# Designing a minibinder against a MarR family regulator

The surface this binder covers is a largely hydrophobic face of a helix near the target's N-terminus, together with a nearby loop and the pocket beside it. The target is a MarR family winged helix-turn-helix transcriptional regulator from Clostridium sp., and the binder is a helical protein of 86 residues. All structures and outcomes here come from prediction, and none from experiment.

Target sequence: MDNTLIDISENLFSLIIRIHRTTFSQDELVKCMPLPPSHVKVIFYLVHHGQEATVSKIAESLRISKPNMTPIIDNLISEGLVERLQDPKDRRKILIKLTT

Starting binder: SAIFRRMGKSPHPKLGRYMQVAEKIMDYVERKLSKEDRKRVLNSLKAIARNARSAEEIIDGLLSVVKKFMPGDPDLIREFKRVMMN

Backbone model:
């Protein structure tokens, strides 16, 4: 519930990635993460876009097909890194949110 | 917190250690800081993002935040210096 903690986490993560981007390209940083590259890209997207988004928005932005998104999201959920939430305004709409 | 814990297992030595320090910072913020101080930390991080021109300036800014808001954990301050400033 505390949006300030989420915002701190997002800004801190972004700053650490910036420290390493002066030495490594984004592609090199993705390879250094202990997750598959497609999974890291989903995490980076959520960090930079308010920590939640629909699968369709993520897929569109990362140019990943929706069928390929399903196993990525399922894996991230099993790792405890994201969760599925219903949109309170539209219960048919499923949001993917970073865990704290 | 979960993202920092997971990324702290990176095989890249510096990235993993940086994420581990970040996890400790977030644990302190969550457990020890008032809502007012959390907002001040957030504003400081945003100022670093706007103003820093180099990795060194980011690191120096982060150290200032840790020293100002987390003086009750001198081990964290020492670990930050050891990991981030070497």
């Amino acid at each position: 519930m505390d949006n300030t903690l989420i915002d701190i986490s997002e800004n801190l993560f972004s700053l650490i990635i910036r420290i390493h981007r002066t030495t490594f390209s984004q592609d090199e940083l993705v390879k250094c993460m202990p997750l598959p590259p497609s999974h890291v890209k989903v995490i980076f997207y959520l960090v930079h876009h308010g920590q939640e988004a629909t699968v369709s928005k993520i897929a569109e932005s990362l140019r990943i097909s929706k069928p390929n998104m399903t196993p990525i999201i399922d894996n991230l959920i099993s790792e405890g890194l994201v969760e599925r939430l219903q949109d309170p305004k539209d219960r048919r709409k499923i949001l993917i949110k970073l865990t704290t | 917190s979960a993202i920092f814990r997971r990324m702290g297992k990176s095989p890249h030595p510096k990235l993993g250690r940086y994420m581990q320090v970040a996890e400790k910072i977030m644990d302190y913020v969550e457990r020890k800081l008032s809502k007012e101080d959390r907002k001040r930390v957030l504003n400081s991080l945003k100022a670093i993002a706007r103003n820093a021109r180099s990795a060194e300036e980011i690191i120096d800014g982060l150290l200032s935040v840790v020293k100002k808001f987390m003086p009750g954990d001198p081990d964290l301050i020492r670990e930050f210096k050891r990991v981030m400033m070497n």

Each round mutates the baseline, the best design so far, and is compared with it. Labels such as L12 always mean target residues, while binder residues go by position.

## The target's N-terminal helix

What happens with S to N at position 1 and E to N at position 30? The design ranks lower, so the baseline stays. Position 1 loses its faint touch on T100, position 30 in the second helix now only grazes L5, and position 6 loses L35. Asparagine, shorter than glutamate, may cover L5 less well, though neither mutation is tested alone.

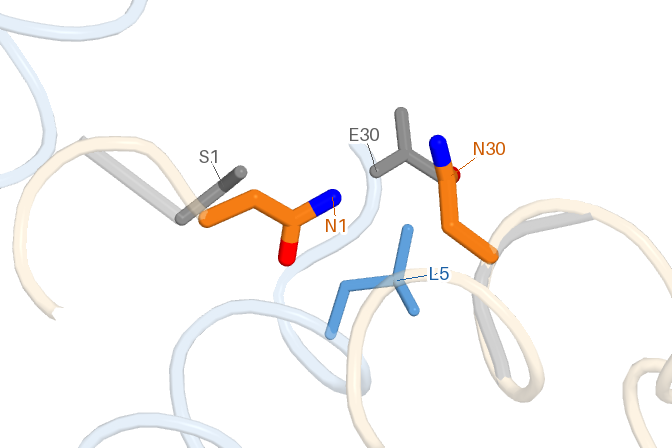
S to N at position 1 and E to N at position 30 near target L5, with old side chains gray, new ones orange and target residues blue. Here and below, any dashes link polar atoms that lie close in one sampled model; the description keeps to bonds found in a majority of the models.

How does L to Y at position 62, in the fourth helix, fare? It ranks higher and becomes the baseline. Leucine rests against L12, whereas tyrosine also reaches L15 and I16 and hydrogen bonds to the backbone of L12. Some neighbouring contacts fall away, but a ring that covers more hydrophobic surface and offers a hydroxyl seems to outweigh them.

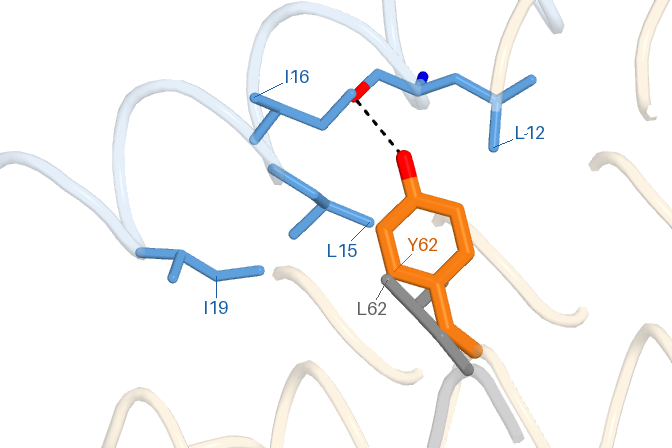
L to Y at position 62, with target L12, L15, I16 and I19.

What about M to W at position 26 with R to Y at position 38? This pair ranks far lower and is dropped. The methionine lies against L5, I8, S9 and L12, and the arginine meets L5 and forms a salt bridge with D2. The mutant has no reliable predicted placement, so crowding by the rigid rings is only a guess.

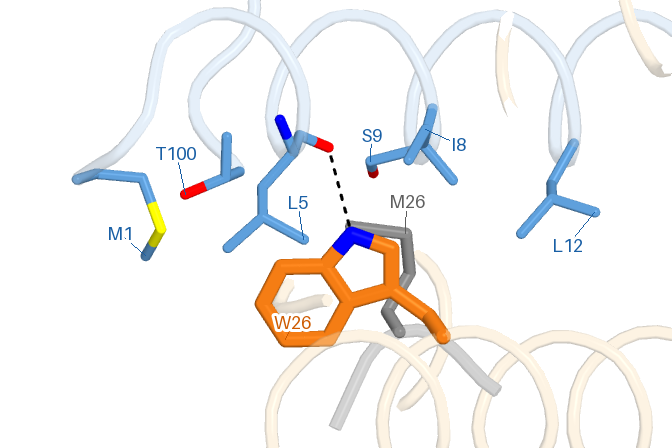
M to W at position 26, with target L5, I8, S9 and L12 among the residues drawn.

## The P34 loop and the surfaces around it

Where do R to T at position 6 and Y to Q at position 18 lead? The result ranks higher, and both are carried forward. In the first helix, threonine keeps L35 and L81 but gives up arginine's salt bridge with E79 and hydrogen bond to the P34 backbone. In the second, glutamine trades tyrosine's broad contact with I16, I19 and H20 for a hydrogen bond to H20. Position 9 also gains P34, and position 62 bonds to the I16 backbone. A polar partner may suit H20, but the credit cannot be divided.

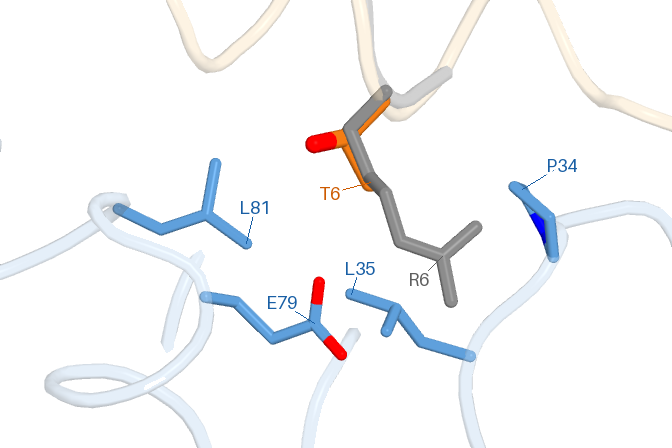
R to T at position 6, with target P34, L35, E79 and L81.

What comes of M to F at position 7, E to G at position 23, K to E at position 81 and M to F at position 84? Together they rank higher and form the new baseline. Position 7 keeps F13, M33 and I43 and exchanges P34 for L35. Position 84, in the fifth helix, goes from grazing I19 to lying against I16 and I19. The loop histidine at position 12 gains H20, F24 and L29, while position 62 loses its bond to I16. Positions 23 and 81 make no lasting contact, so the rings filling hydrophobic space are the likelier, though unproven, explanation.

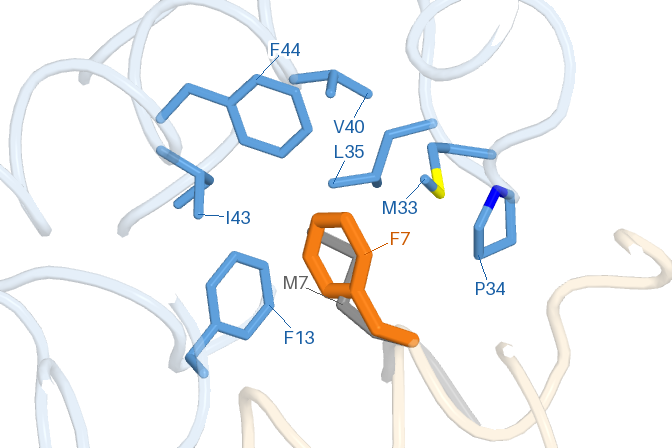
M to F at position 7, with target F13, M33, L35 and I43 among the surrounding residues.

Does R to Q at position 38, in the third helix, matter? The design ranks about level, and the baseline stands. Both side chains lie against L5, and the salt bridge with D2 is already absent from this baseline, so the charge appears dispensable.

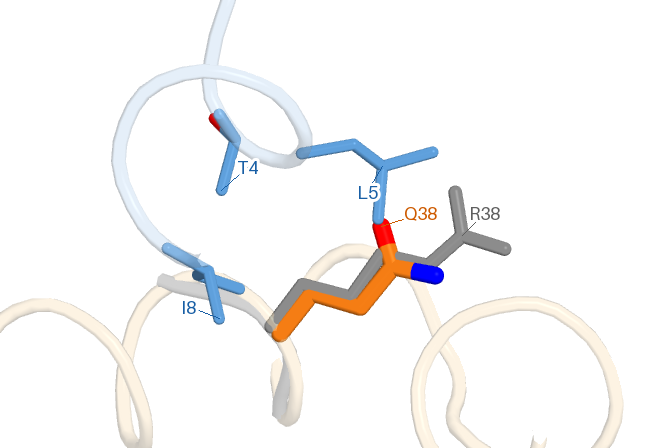
R to Q at position 38, with target T4, L5 and I8.

How does the binder take F to K at position 4, K to F at position 14, I to L at position 48 and F to Y at position 84? It ranks far lower, and none is kept. Position 4 loses S9, L12 and F13, and position 84 loses I16. Position 14 settles against H20, and position 48 still meets L15. Replacing a ring on a hydrophobic patch with a charged chain is a plausible main cost.

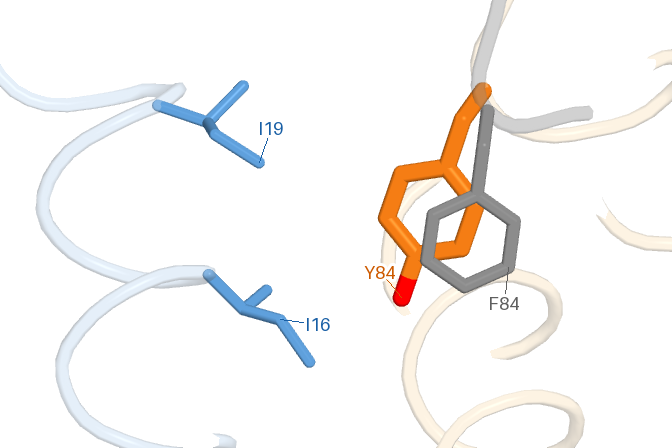
F to Y at position 84, with target I16 and I19.

What follows from L to I at position 15, M to I at position 19, I to G at position 25 and I to Q at position 58? The ranking holds about steady, leaving the baseline in place. Position 15 exchanges M33 for C32, position 19 keeps only I16, and position 25 leaves L12. Position 58 loses L15 but hydrogen bonds to R18, and position 22 picks up L12. These gains may offset the losses, which include position 12's hold on H20, F24 and L29.

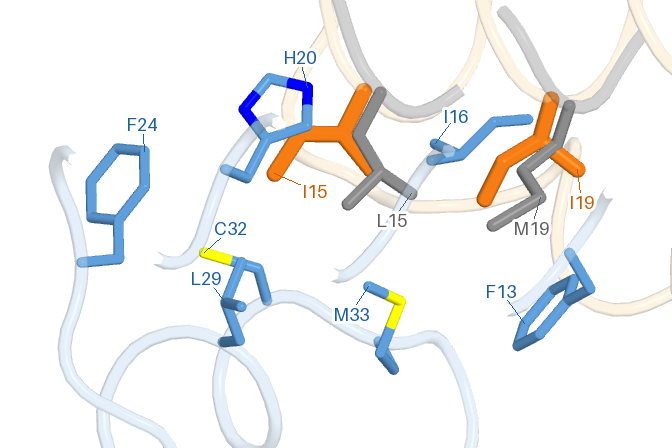
L to I at position 15 and M to I at position 19, with target F13, I16, H20, C32 and M33 among those drawn.

And F to L at position 7 with L to I at position 15? This combination ranks lower and is set aside. Position 7 gains P34 but loses L35 and I43, position 15 adds C32, and position 12 again loses H20, F24 and L29. Since the same isoleucine was part of a neutral round, suspicion falls on leucine's shorter reach into the pocket.

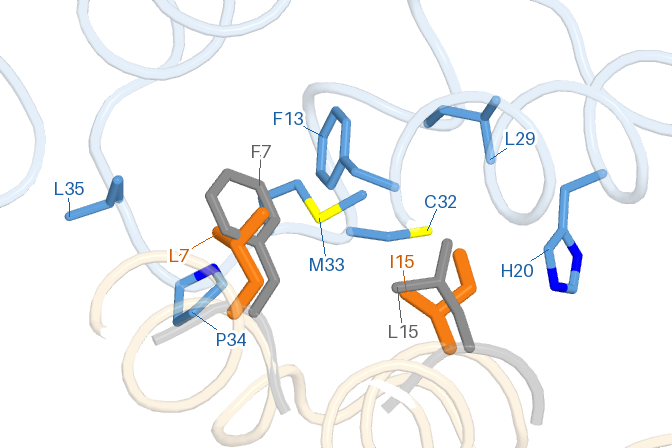
F to L at position 7 and L to I at position 15, with target F13, H20, C32, M33, P34 and L35 among those drawn.

## The rim and the connecting loops

Do K to H at position 14 and R to K at position 38 shift anything? The design ranks much the same and is not adopted. Loop position 14 still only brushes H20, and lysine lies against L5 as arginine does, which suggests that both sites are fairly tolerant.

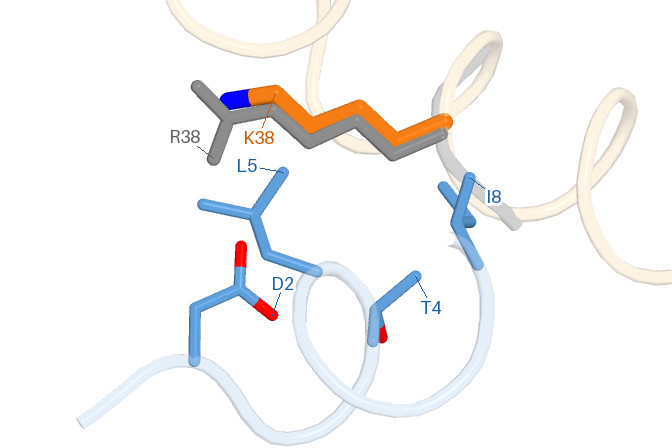
R to K at position 38, with target D2, T4, L5 and I8.

What is the effect of F to M at position 7, S to V at position 10, I to L at position 25 and A to T at position 55? The set ranks far lower and is discarded. Methionine misses L35 and I43. Valine touches C32, M33 and P34 but lacks the hydroxyl that lets serine bond to the C32 backbone. Position 25 leaves L12, while position 55 adds T22. The losses at positions 7 and 10 may compound each other.

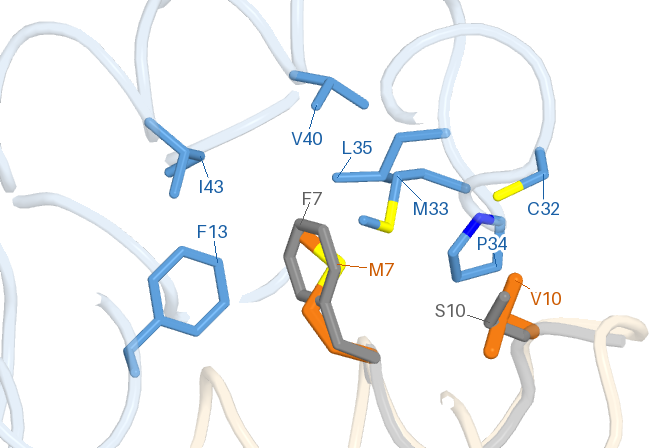
F to M at position 7 and S to V at position 10, with target F13, C32, M33, L35 and I43 among those drawn.

How about A to S at position 2 with E to T at position 30? The rank is essentially unchanged, as is the baseline. Where alanine makes only glancing contact, serine hydrogen bonds to T99 and the G80 backbone, while threonine slips to the edge of L5. The effects may cancel, or bonds at the rim may add little because water competes for them.

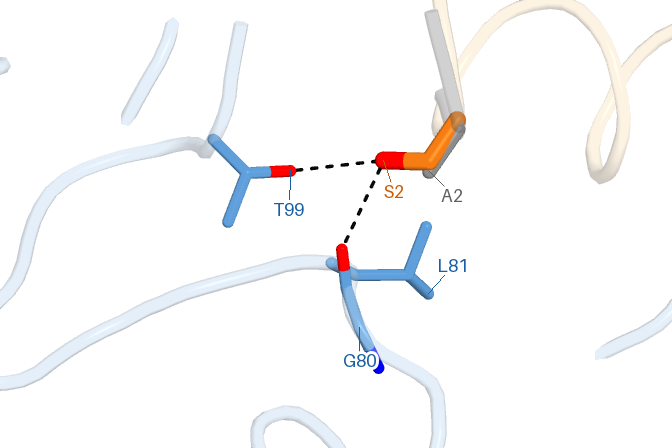
A to S at position 2, with target G80, L81 and T99.

## The face from L12 to I19

What does I to W at position 25, in the second helix, do alone? It ranks lower, so isoleucine stays. Tryptophan still meets L12, but position 45 loses that residue, position 62 loses its bond to the L12 backbone, and position 18 loses I16. The bulky ring probably disturbs its neighbours' fit.

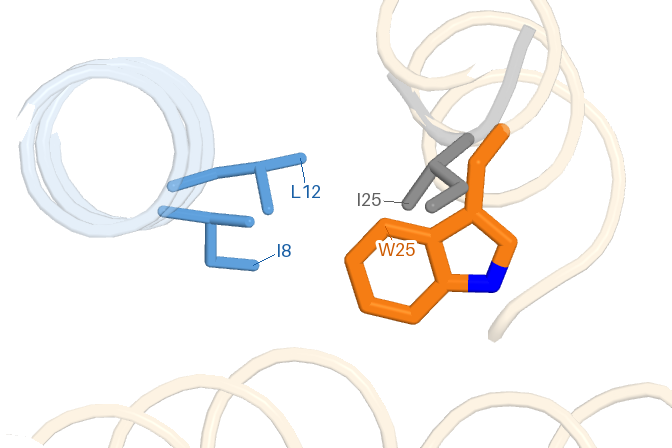
I to W at position 25, with target I8 and L12.

Is D to S at position 60, in the fourth helix, felt? The design ranks on a par with the baseline, which is retained. Neither residue has a lasting contact with the target, consistent with a site outside the interface.

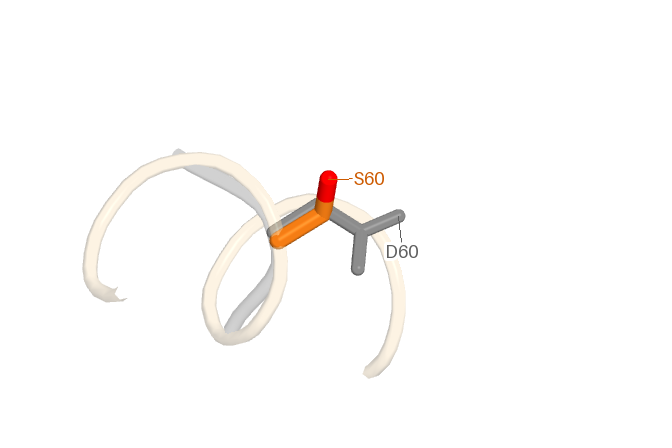
D to S at position 60, with no target residue close enough to draw.

How do S to M at position 10, M to F at position 19, R to L at position 38 and L to I at position 45 fare? They rank lower and go no further. Methionine lies along C32, M33 and P34 without serine's hydrogen bond. Position 19 exchanges I17 for M33, position 38 adds I8, and position 45 loses it. The added hydrophobic contact apparently fails to repay what is lost.

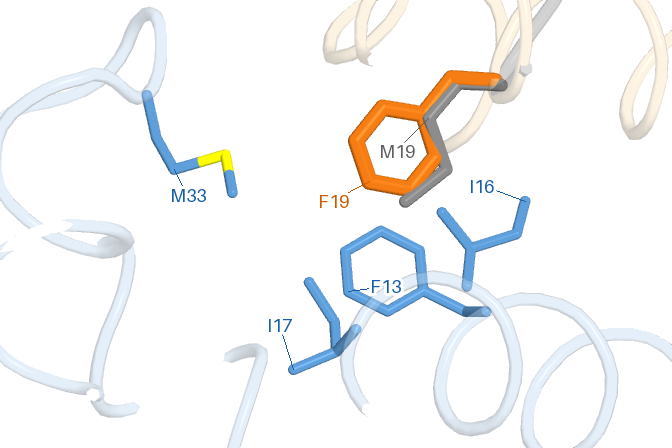
M to F at position 19, with target F13, I16, I17 and M33.

## The pocket, the loop and N11

What results from F to L at position 7, P to K at position 13, L to Y at position 15 and L to G at position 45? The design ranks far lower, and the baseline holds. Leucine again misses L35 and I43, position 13 loses its slight touch on H20, and tyrosine adds I17. Glycine bonds to N11 through its backbone but has no side chain to cover I8 and L12, and it may also loosen the third helix.

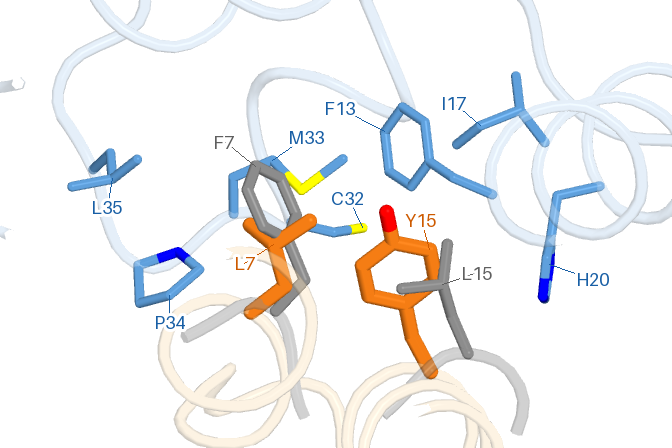
F to L at position 7 and L to Y at position 15, with target F13, I17, H20, M33 and L35 among those drawn.

What of S to W at position 10, P to I at position 11, K to Q at position 46 and I to F at position 58? These rank far lower and are left behind. Tryptophan spreads over I17, C32, M33 and P34, but the bond to C32 goes, and positions 6, 7 and 9 lose contacts with that loop. Positions 11 and 46 remain marginal, and position 58 keeps its partners. Bulk at position 10 may push the loop away.

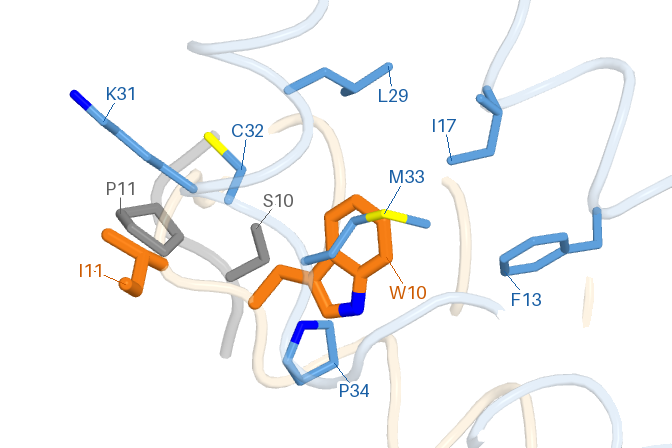
S to W at position 10 and P to I at position 11, with target I17, K31, C32, M33 and P34 among those drawn.

Where does the design land with A to L at position 2, F to V at position 7, R to K at position 38 and A to F at position 52? It ranks far lower and is not kept. Position 2 settles against G80 and L81, position 38 keeps L5, and position 52 keeps its backbone bond to R18. Valine reaches only F13 and M33, and position 12 loses H20, F24 and L29. An underfilled pocket is again a likely contributor.

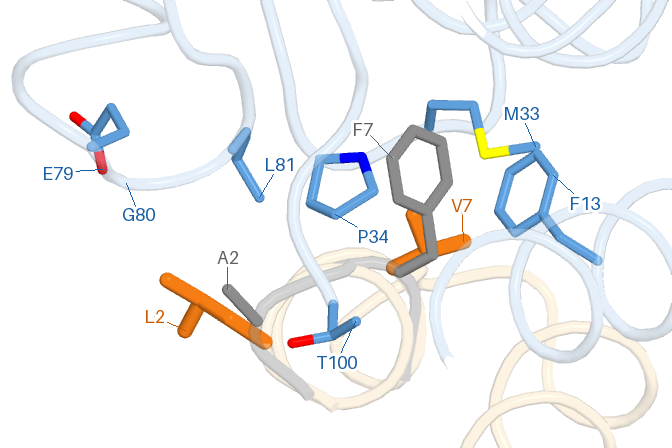
F to V at position 7 and A to L at position 2, with target F13, M33, G80 and L81 among those drawn.

What do P to Y at position 11 and L to T at position 45 bring? The design ranks about even, so the baseline remains. Where proline only skims C32, tyrosine lies against C32, M33 and P34 and forms a backbone hydrogen bond with C32. Threonine gives up I8 and L12 but bonds to N11, and position 12 loses H20 and L29. Gains and losses may balance.

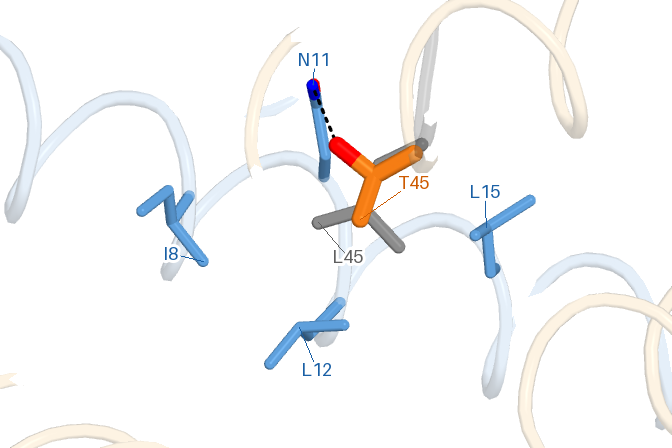
L to T at position 45, with target I8, N11, L12 and L15.

## What this target wants

The best design comes from round 5 and carries the mutations of rounds 2, 4 and 5. It ranks far higher than the start, and its interface is predicted with confidence.

Final binder: SAIFRTFGKSPHPKLGRQMQVAGKIMDYVERKLSKEDRKRVLNSLKAIARNARSAEEIIDGYLSVVKKFMPGDPDLIREFERVFMN

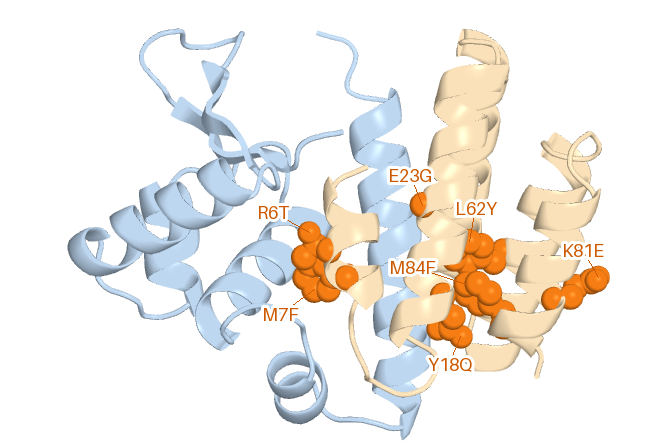
The final complex, with the target pale blue, the binder pale orange and the side chains that differ from the start as orange spheres.

The predictions favor broad hydrophobic cover of the target's helix from L5 to I19. Tyrosine at position 62 has the clearest support, as a gain made by a single mutation. Around it, the favored design has phenylalanine at positions 4 and 84, methionine at 26 and moderate bulk at 25. The pocket lined by F13, M33, L35 and I43 appears to want phenylalanine at position 7, since every later replacement belongs to a design that ranks lower.

The predictions also favor a few well-placed polar groups: serine at position 10 for the C32 backbone, and glutamine at position 18 for H20, introduced together with threonine at position 6. Position 38 tolerates glutamine or lysine, and position 60 tolerates serine.

They argue against tryptophan at position 25 and, less directly because other mutations came along, against tryptophan at 26, lysine at 4, glycine at 45, smaller side chains at 7 and hydrophobic replacements at 10.